# Substitutions in a minibinder against a carrier domain-containing protein

The target is a carrier domain-containing protein from Streptomycetaceae.

Target sequence: MSTETEFVSDALRFLQEIGADTSGVEAGTNLFDTGVLDSLGTLAFLDFLEQQMGEEIEVEALDIDSIATLHGAHQFVQGHTQA

Starting binder sequence: SMEELTEKELEELEELVKAVKNFLDPEDAEIVIELYDKAKKEREPRKIILAHVTAYFLVRRQLRKRAKKKKGGKKN

Computed backbone of the complex, before any changes:
Amino acid sequence: MSTETEFVSDALRFLQEIGADTSGVEAGTNLFDTGVLDSLGTLAFLDFLEQQMGEEIEVEALDIDSIATLHGAHQFVQGHTQA
Amino acid sequence: SMEELTEKELEELEELVKAVKNFLDPEDAEIVIELYDKAKKEREPRKIILAHVTAYFLVRRQLRKRAKKKKGGKKN
């Protein structure tokens, strides 16, 4: 289980690698309202989350509002860790 | 600019819906169409993104269903 600090660092590195502008992005920054993530970027970000969880996200479990911040995305990953 | 980006994403979403509605099972296609209609009406980035992502996940699920049928032999 990664700490929020470790998760945020990894997520920012990933977002930078896919070309997102992470300038000023913090754990509480809304990734959609700021335009950091568009539809294609969000798909890539969800793939990153699946890798962190070790399992695929079911469409019924998708919660777009939860993953709108890196803080919420970390909590989403923590809530879906395999037993 | 945000309005222009929203229009571009809505156009892309419409093309996606056309491309996938005949590929998906009818119930899944209805979900995608409903989300598209809502995104078009509300024009909020979050709704547009939700519709795109949902369509992608349903296509992925359908591809897995078809891969299982291929591995188990030919079926109708």

All structures and binding outcomes here are computed predictions, with no experiment behind them.

## Trial 1: p.His52Met

The substitution p.His52Met makes predicted binding weaker. In the parent, the best design so far, His52 on helix 3 rests against the target's Ser39 and hydrogen-bonds to it. Methionine keeps the packing but loses the bond, which suggests that the serine is better served by a polar partner. His52 stays.

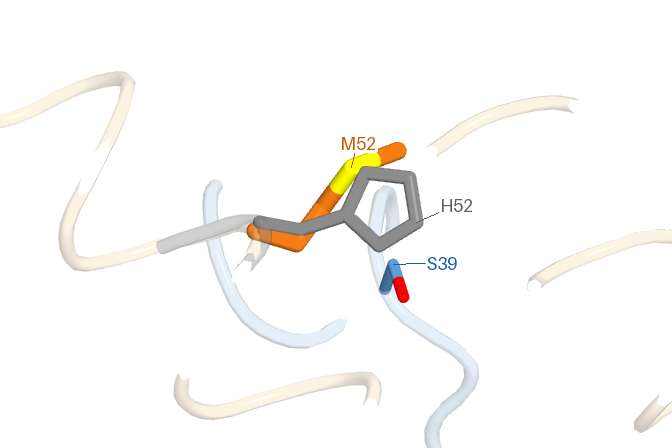
The p.His52Met substitution beside target Ser39, with the old side chain in gray, the new one in orange and the target in blue. Only one of the repeated predictions is pictured each time, with dashes for its possible hydrogen bonds; the discussion ignores those that don't recur across predictions.

## Trial 2: p.Val53Met

With p.Val53Met, the binder's modelled hold on the target is far looser. Val53, on helix 3, sits among the target's Thr42, Leu43, Leu46 and Leu62. The variant cannot be placed reliably on the target, so there are no new contacts to read. Since methionine is also hydrophobic, I suspect shape: a long side chain may not fit where a compact, branched one does. The parent stands.

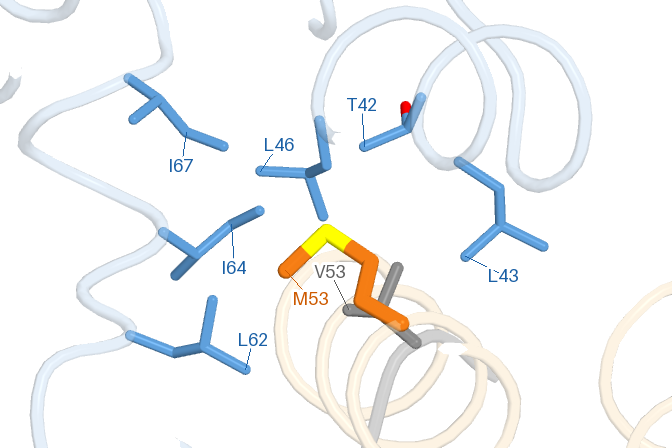
The p.Val53Met site among target Thr42, Leu43, Leu46, Leu62, Ile64 and Ile67.

## Trial 3: p.Glu9His

When you put p.Glu9His into the binder, predicted affinity falls. Glu9, on helix 1, looks uncomfortable beside the target's similarly charged Asp38, but it also hydrogen-bonds to the backbone of target Ser39. Histidine makes no lasting contact. The bond is apparently worth more than the repulsion costs, and Glu9 is retained.

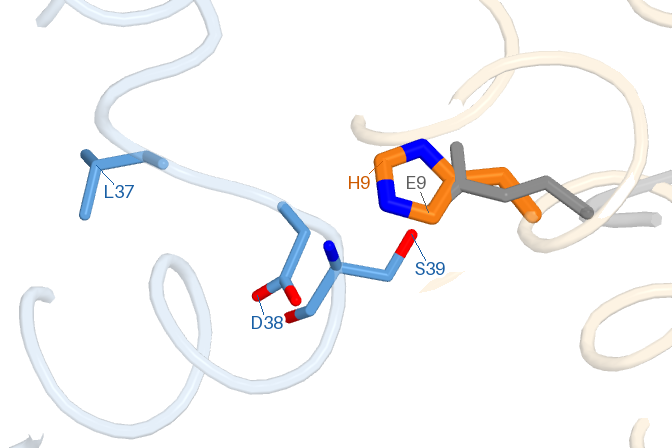
The p.Glu9His site next to target Leu37, Asp38 and Ser39.

## Trial 4: p.Tyr56Ile

The p.Tyr56Ile variant is predicted to roughly preserve affinity. Tyrosine and isoleucine both lean on the target's Leu43 from helix 3, so this contact seems to need a nonpolar surface more than a ring or hydroxyl. With no clear gain, the parent keeps Tyr56.

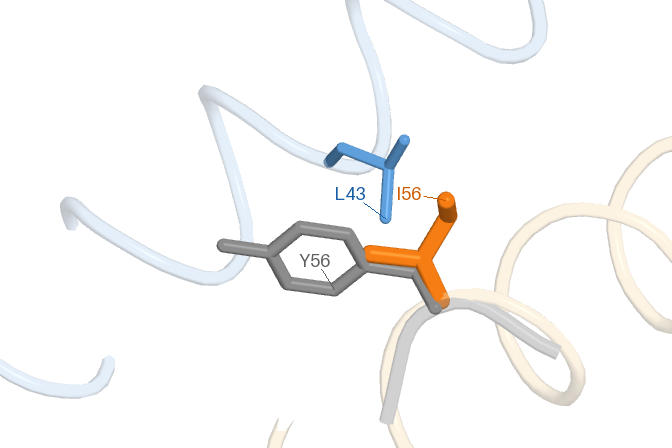
The p.Tyr56Ile substitution against target Leu43.

## Trial 5: p.Leu58Met + p.Arg61Val

The computed interface for p.Leu58Met + p.Arg61Val is far worse than the parent's. On helix 3, Leu58 touches the target's Val59, and Arg61 forms a salt bridge with the adjacent Glu60. The variant has no dependable bound arrangement. Valine cannot make that bridge, and methionine may fit less neatly than leucine, but I cannot separate their effects. Neither is kept.

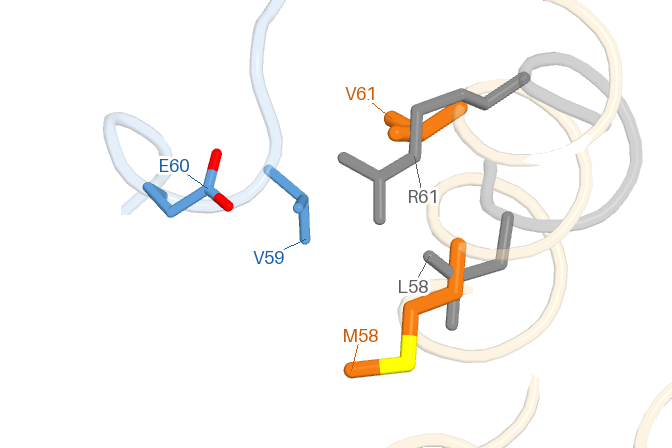
The p.Leu58Met + p.Arg61Val pair with target Val59 and Glu60.

## Trial 6: p.Glu9Lys + p.Arg64Tyr

Together, p.Glu9Lys + p.Arg64Tyr weaken predicted binding. You might expect lysine to pair with the target's Asp38, but it finds no steady partner, and the bond to the backbone of target Ser39 is lost again. On helix 3, Tyr64 gives up arginine's salt bridge to target Glu56 and gains nothing in its place. Either loss could matter, and both substitutions are dropped.

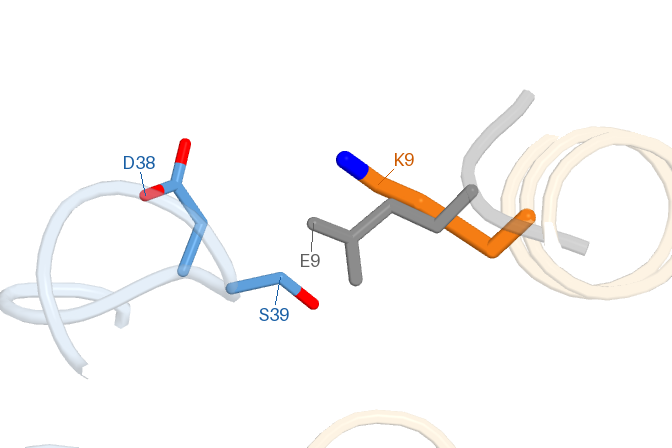
The p.Glu9Lys substitution near target Asp38 and Ser39.

## Trial 7: p.Arg46Ser + p.Asn76Gln

After p.Arg46Ser + p.Asn76Gln, the modelled hold is about as tight as before. Arg46, early in helix 3, forms salt bridges with the target's Asp33 and Asp65 and lies against its Ile64. Serine only grazes target Phe32 and Ile64, while the binder's Pro45 picks up a contact with Phe32. The binder's last residue, 76, stays unengaged in either form. Perhaps the bridges contribute little, or the new packing offsets their loss. The parent is unchanged.

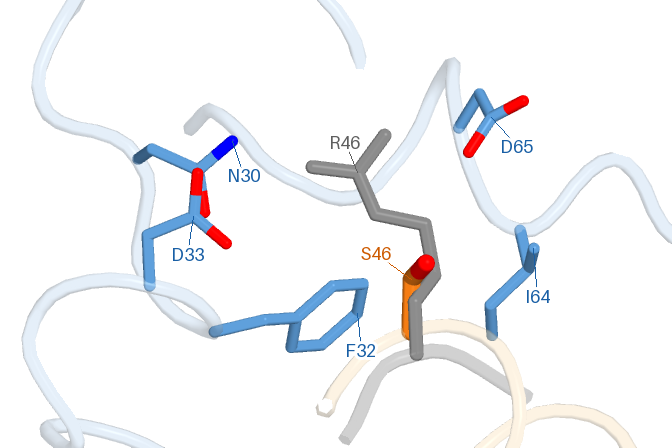
The p.Arg46Ser site with target Asn30, Phe32, Asp33, Ile64 and Asp65.

## Trial 8: p.Asp25Pro + p.Arg46Lys

Put p.Asp25Pro + p.Arg46Lys into the binder and predicted affinity rises. Lys46 keeps the contact with target Ile64 and the bridge to Asp65, losing the one to Asp33. Binder residue 25 lies in a loop and has no stable contact with the target before or after. The contacts do not explain the gain. Proline might stiffen the loop, but neither substitution is tested alone. Both enter the new parent.

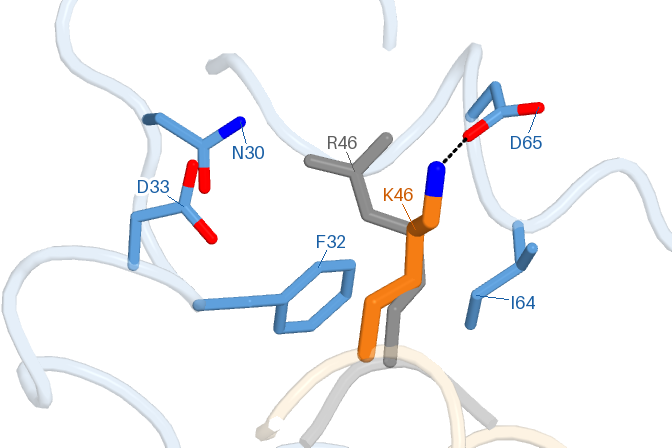
The p.Arg46Lys site with target Asn30, Phe32, Asp33, Ile64 and Asp65.

## Trial 9: p.Phe57Leu

The predicted interface for p.Phe57Leu is better than the parent's. From helix 3, Phe57 reaches the target's Leu46, Ile57 and Val59. Leucine keeps Val59 and trades the other two for target Leu62. My reading is that the smaller aliphatic side chain settles more comfortably into this hydrophobic patch, where fit may matter more than bulk. The substitution is carried forward.

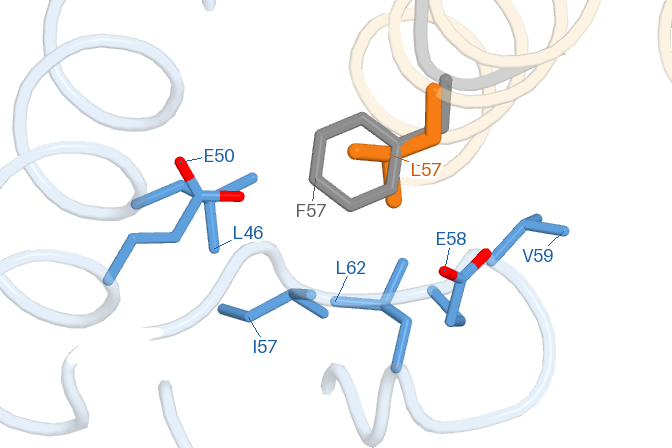
The p.Phe57Leu substitution among target Leu46, Glu50, Ile57, Glu58, Val59 and Leu62.

## Trial 10: p.His52Met

On the updated parent, p.His52Met is again predicted to lower affinity. Methionine still touches the target's Ser39 without replacing histidine's hydrogen bond. The same result in a second background strengthens the case that this bond matters, and His52 remains.

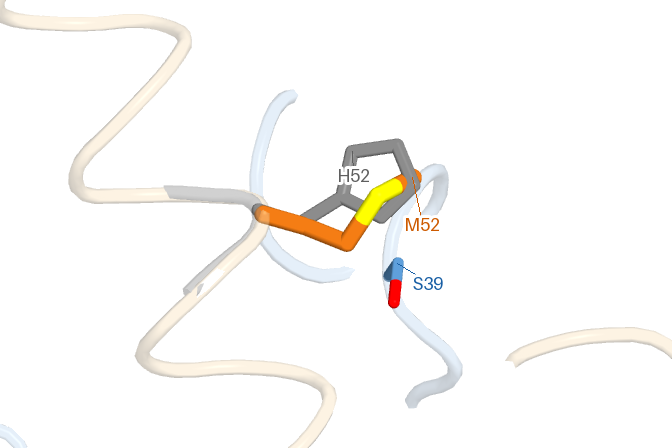
The p.His52Met substitution facing target Ser39.

## Trial 11: p.Lys41Arg

The substitution p.Lys41Arg makes little difference to predicted binding. Position 41 is on the binder's helix 2, and neither side chain engages the target consistently. A neutral result is unsurprising for a swap that conserves charge outside the interface. The parent keeps lysine.

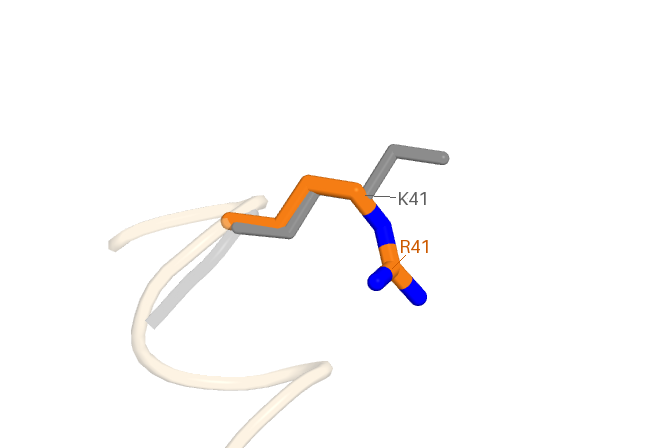
The p.Lys41Arg site, with no target residue near enough to draw.

## Trial 12: p.Pro45Met

With p.Pro45Met, the modelled hold tightens. In the current parent, Pro45 meets the target's Phe32 from the start of helix 3. Methionine keeps that contact and extends to target Asp38, while the binder's Met2 comes to rest on target Asp33. The longer, flexible side chain probably covers this edge of the site more fully, although removing proline could also affect the backbone. This variant becomes the parent.

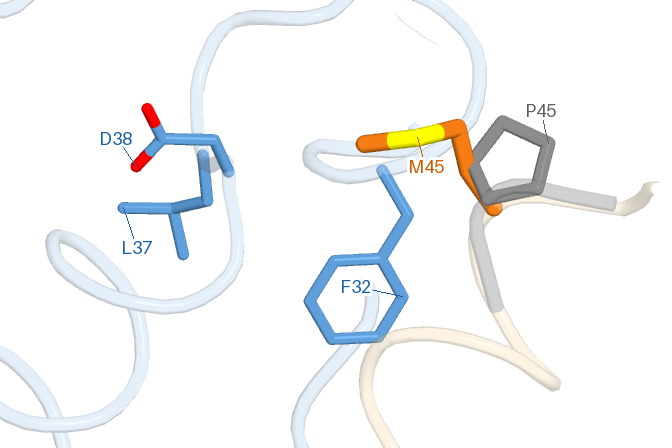
The p.Pro45Met substitution beside target Phe32, Leu37 and Asp38.

## Trial 13: p.Leu50Asn + p.His52Met

When you introduce p.Leu50Asn + p.His52Met, expected affinity falls. Asn50, on helix 3, still touches the target's Ile64, but offers a polar amide where leucine offers hydrocarbon. Met52 again lacks the bond to target Ser39, and the binder's Val53 loses touch with target Leu43. Because p.His52Met is unfavorable alone, this says little about asparagine's own cost. Neither is adopted.

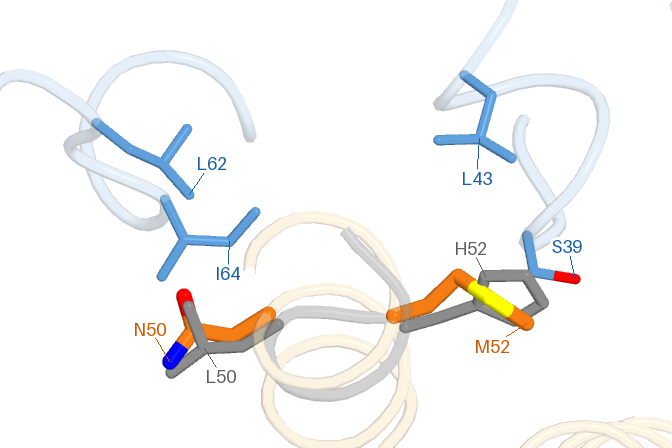
The p.Leu50Asn + p.His52Met pair with target Ser39, Leu43, Leu62 and Ile64.

## Trial 14: p.Val53Asp + p.Leu57Tyr

The p.Val53Asp + p.Leu57Tyr variant is predicted to lower affinity sharply. In the parent, Val53 and Leu57 together cover the target's Thr42, Leu43, Leu46, Val59 and Leu62; the variant yields no trustworthy placement. Burying aspartate's charge there would be costly, and tyrosine restores aromatic bulk where leucine has outperformed phenylalanine. Either or both could be responsible, and the parent stands.

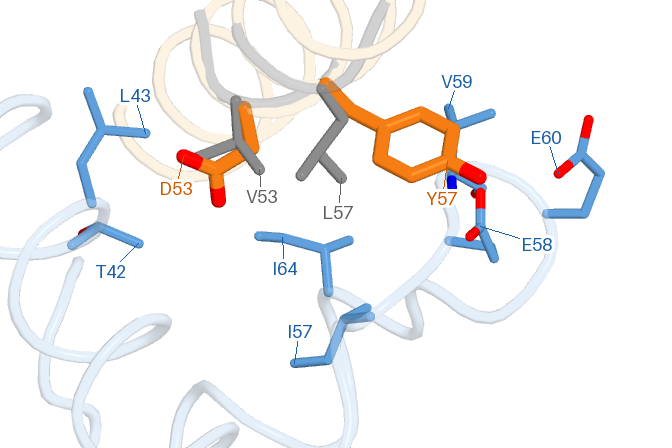
The p.Val53Asp + p.Leu57Tyr variant laid onto the parent's pose, with target Thr42, Leu43, Ile57, Glu58, Val59, Glu60 and Ile64.

## Trial 15: p.Thr6Ile + p.Thr54Val

The computed interface for p.Thr6Ile + p.Thr54Val is about equal to the parent's. Position 6, on helix 1, makes no persistent contact either way. On helix 3, Thr54 only brushes the target's Val59 and Leu62, whereas valine sits properly against Val59. Meanwhile, the binder's Met2 loses target Asp33 and Gly35, and its Val53 loses target Thr42. The gain and losses may cancel, and neither substitution is kept.

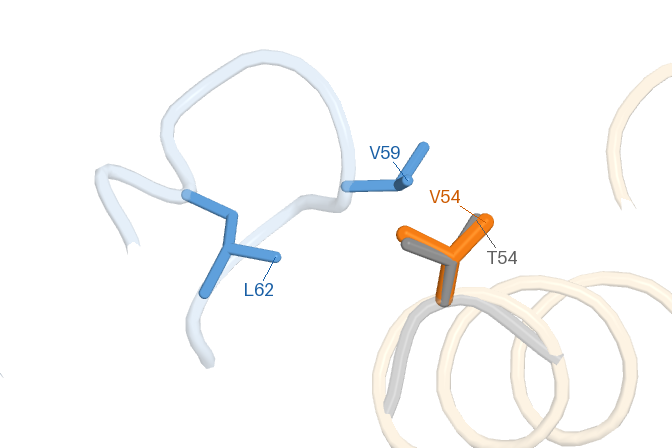
The p.Thr54Val substitution near target Val59 and Leu62.

## Trial 16: p.Glu12Leu

The substitution p.Glu12Leu leaves predicted binding much as it is. Glu12, on helix 1, has no regular partner on the target. Leucine just reaches target Ser39, which the binder's Ile49 now also contacts. Such marginal nonpolar contact with a serine presumably adds little, and Glu12 stays.

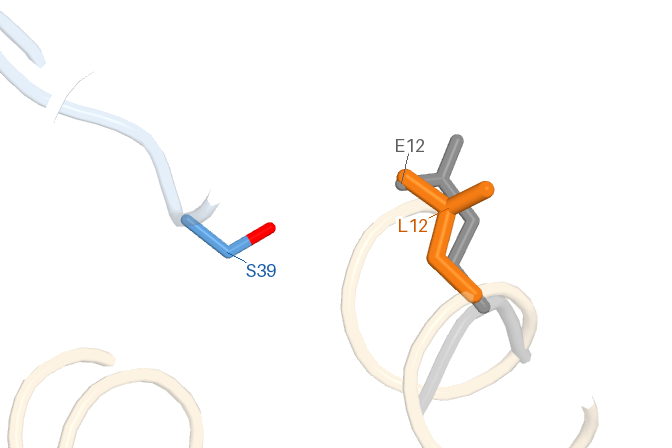
The p.Glu12Leu substitution near target Ser39.

## The final design and what the target wants

The best design overall comes from trial 12. It carries p.Asp25Pro + p.Pro45Met + p.Arg46Lys + p.Phe57Leu, and its confidently predicted interface is far better than the starting design's.

Final binder sequence: SMEELTEKELEELEELVKAVKNFLPPEDAEIVIELYDKAKKEREMKKIILAHVTAYLLVRRQLRKRAKKKKGGKKN

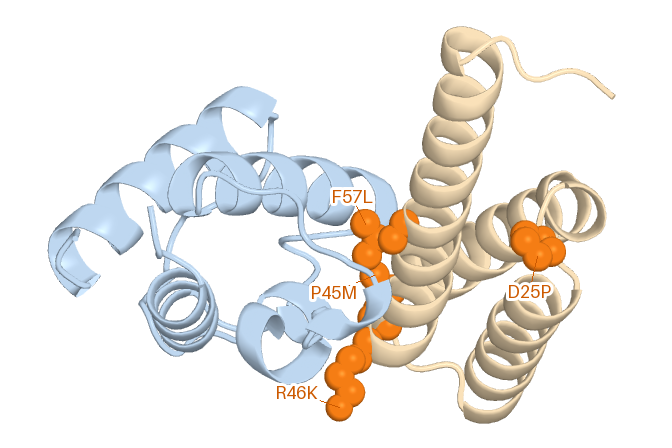
The final complex, with the target in pale blue, the binder in pale orange and the side chains that differ from the start as orange spheres.

The predictions favor a binder whose helix 3 lays well-fitted aliphatic side chains across the target's hydrophobic surface. Val53 and Leu57 sit at the centre, over the patch formed by target Leu43, Leu46, Val59 and Leu62. The binder's Met45 and Ile49 cover target Phe32, while its Leu50 and Leu58 meet target Ile64 and Val59, respectively. Binder position 56 accepts tyrosine or isoleucine.

Around that core, the models favor hydrogen-bonding partners for target Ser39, supplied by the binder's His52 and Glu9. The binder's Lys46, Arg60, Arg61 and Arg64 pair with target Asp65, Glu50, Glu60 and Glu56, respectively. Evidence for these bridges is softer: a variant with serine at 46 holds up, Arg60 is never varied, and Arg61 and Arg64 change only alongside other residues.

The predictions argue against a long side chain at binder position 53, and probably against a charge there or aromatic bulk at 57. They also disfavor giving up either residue's hydrogen bonding to target Ser39, even when replacing Glu9 removes an apparent charge clash.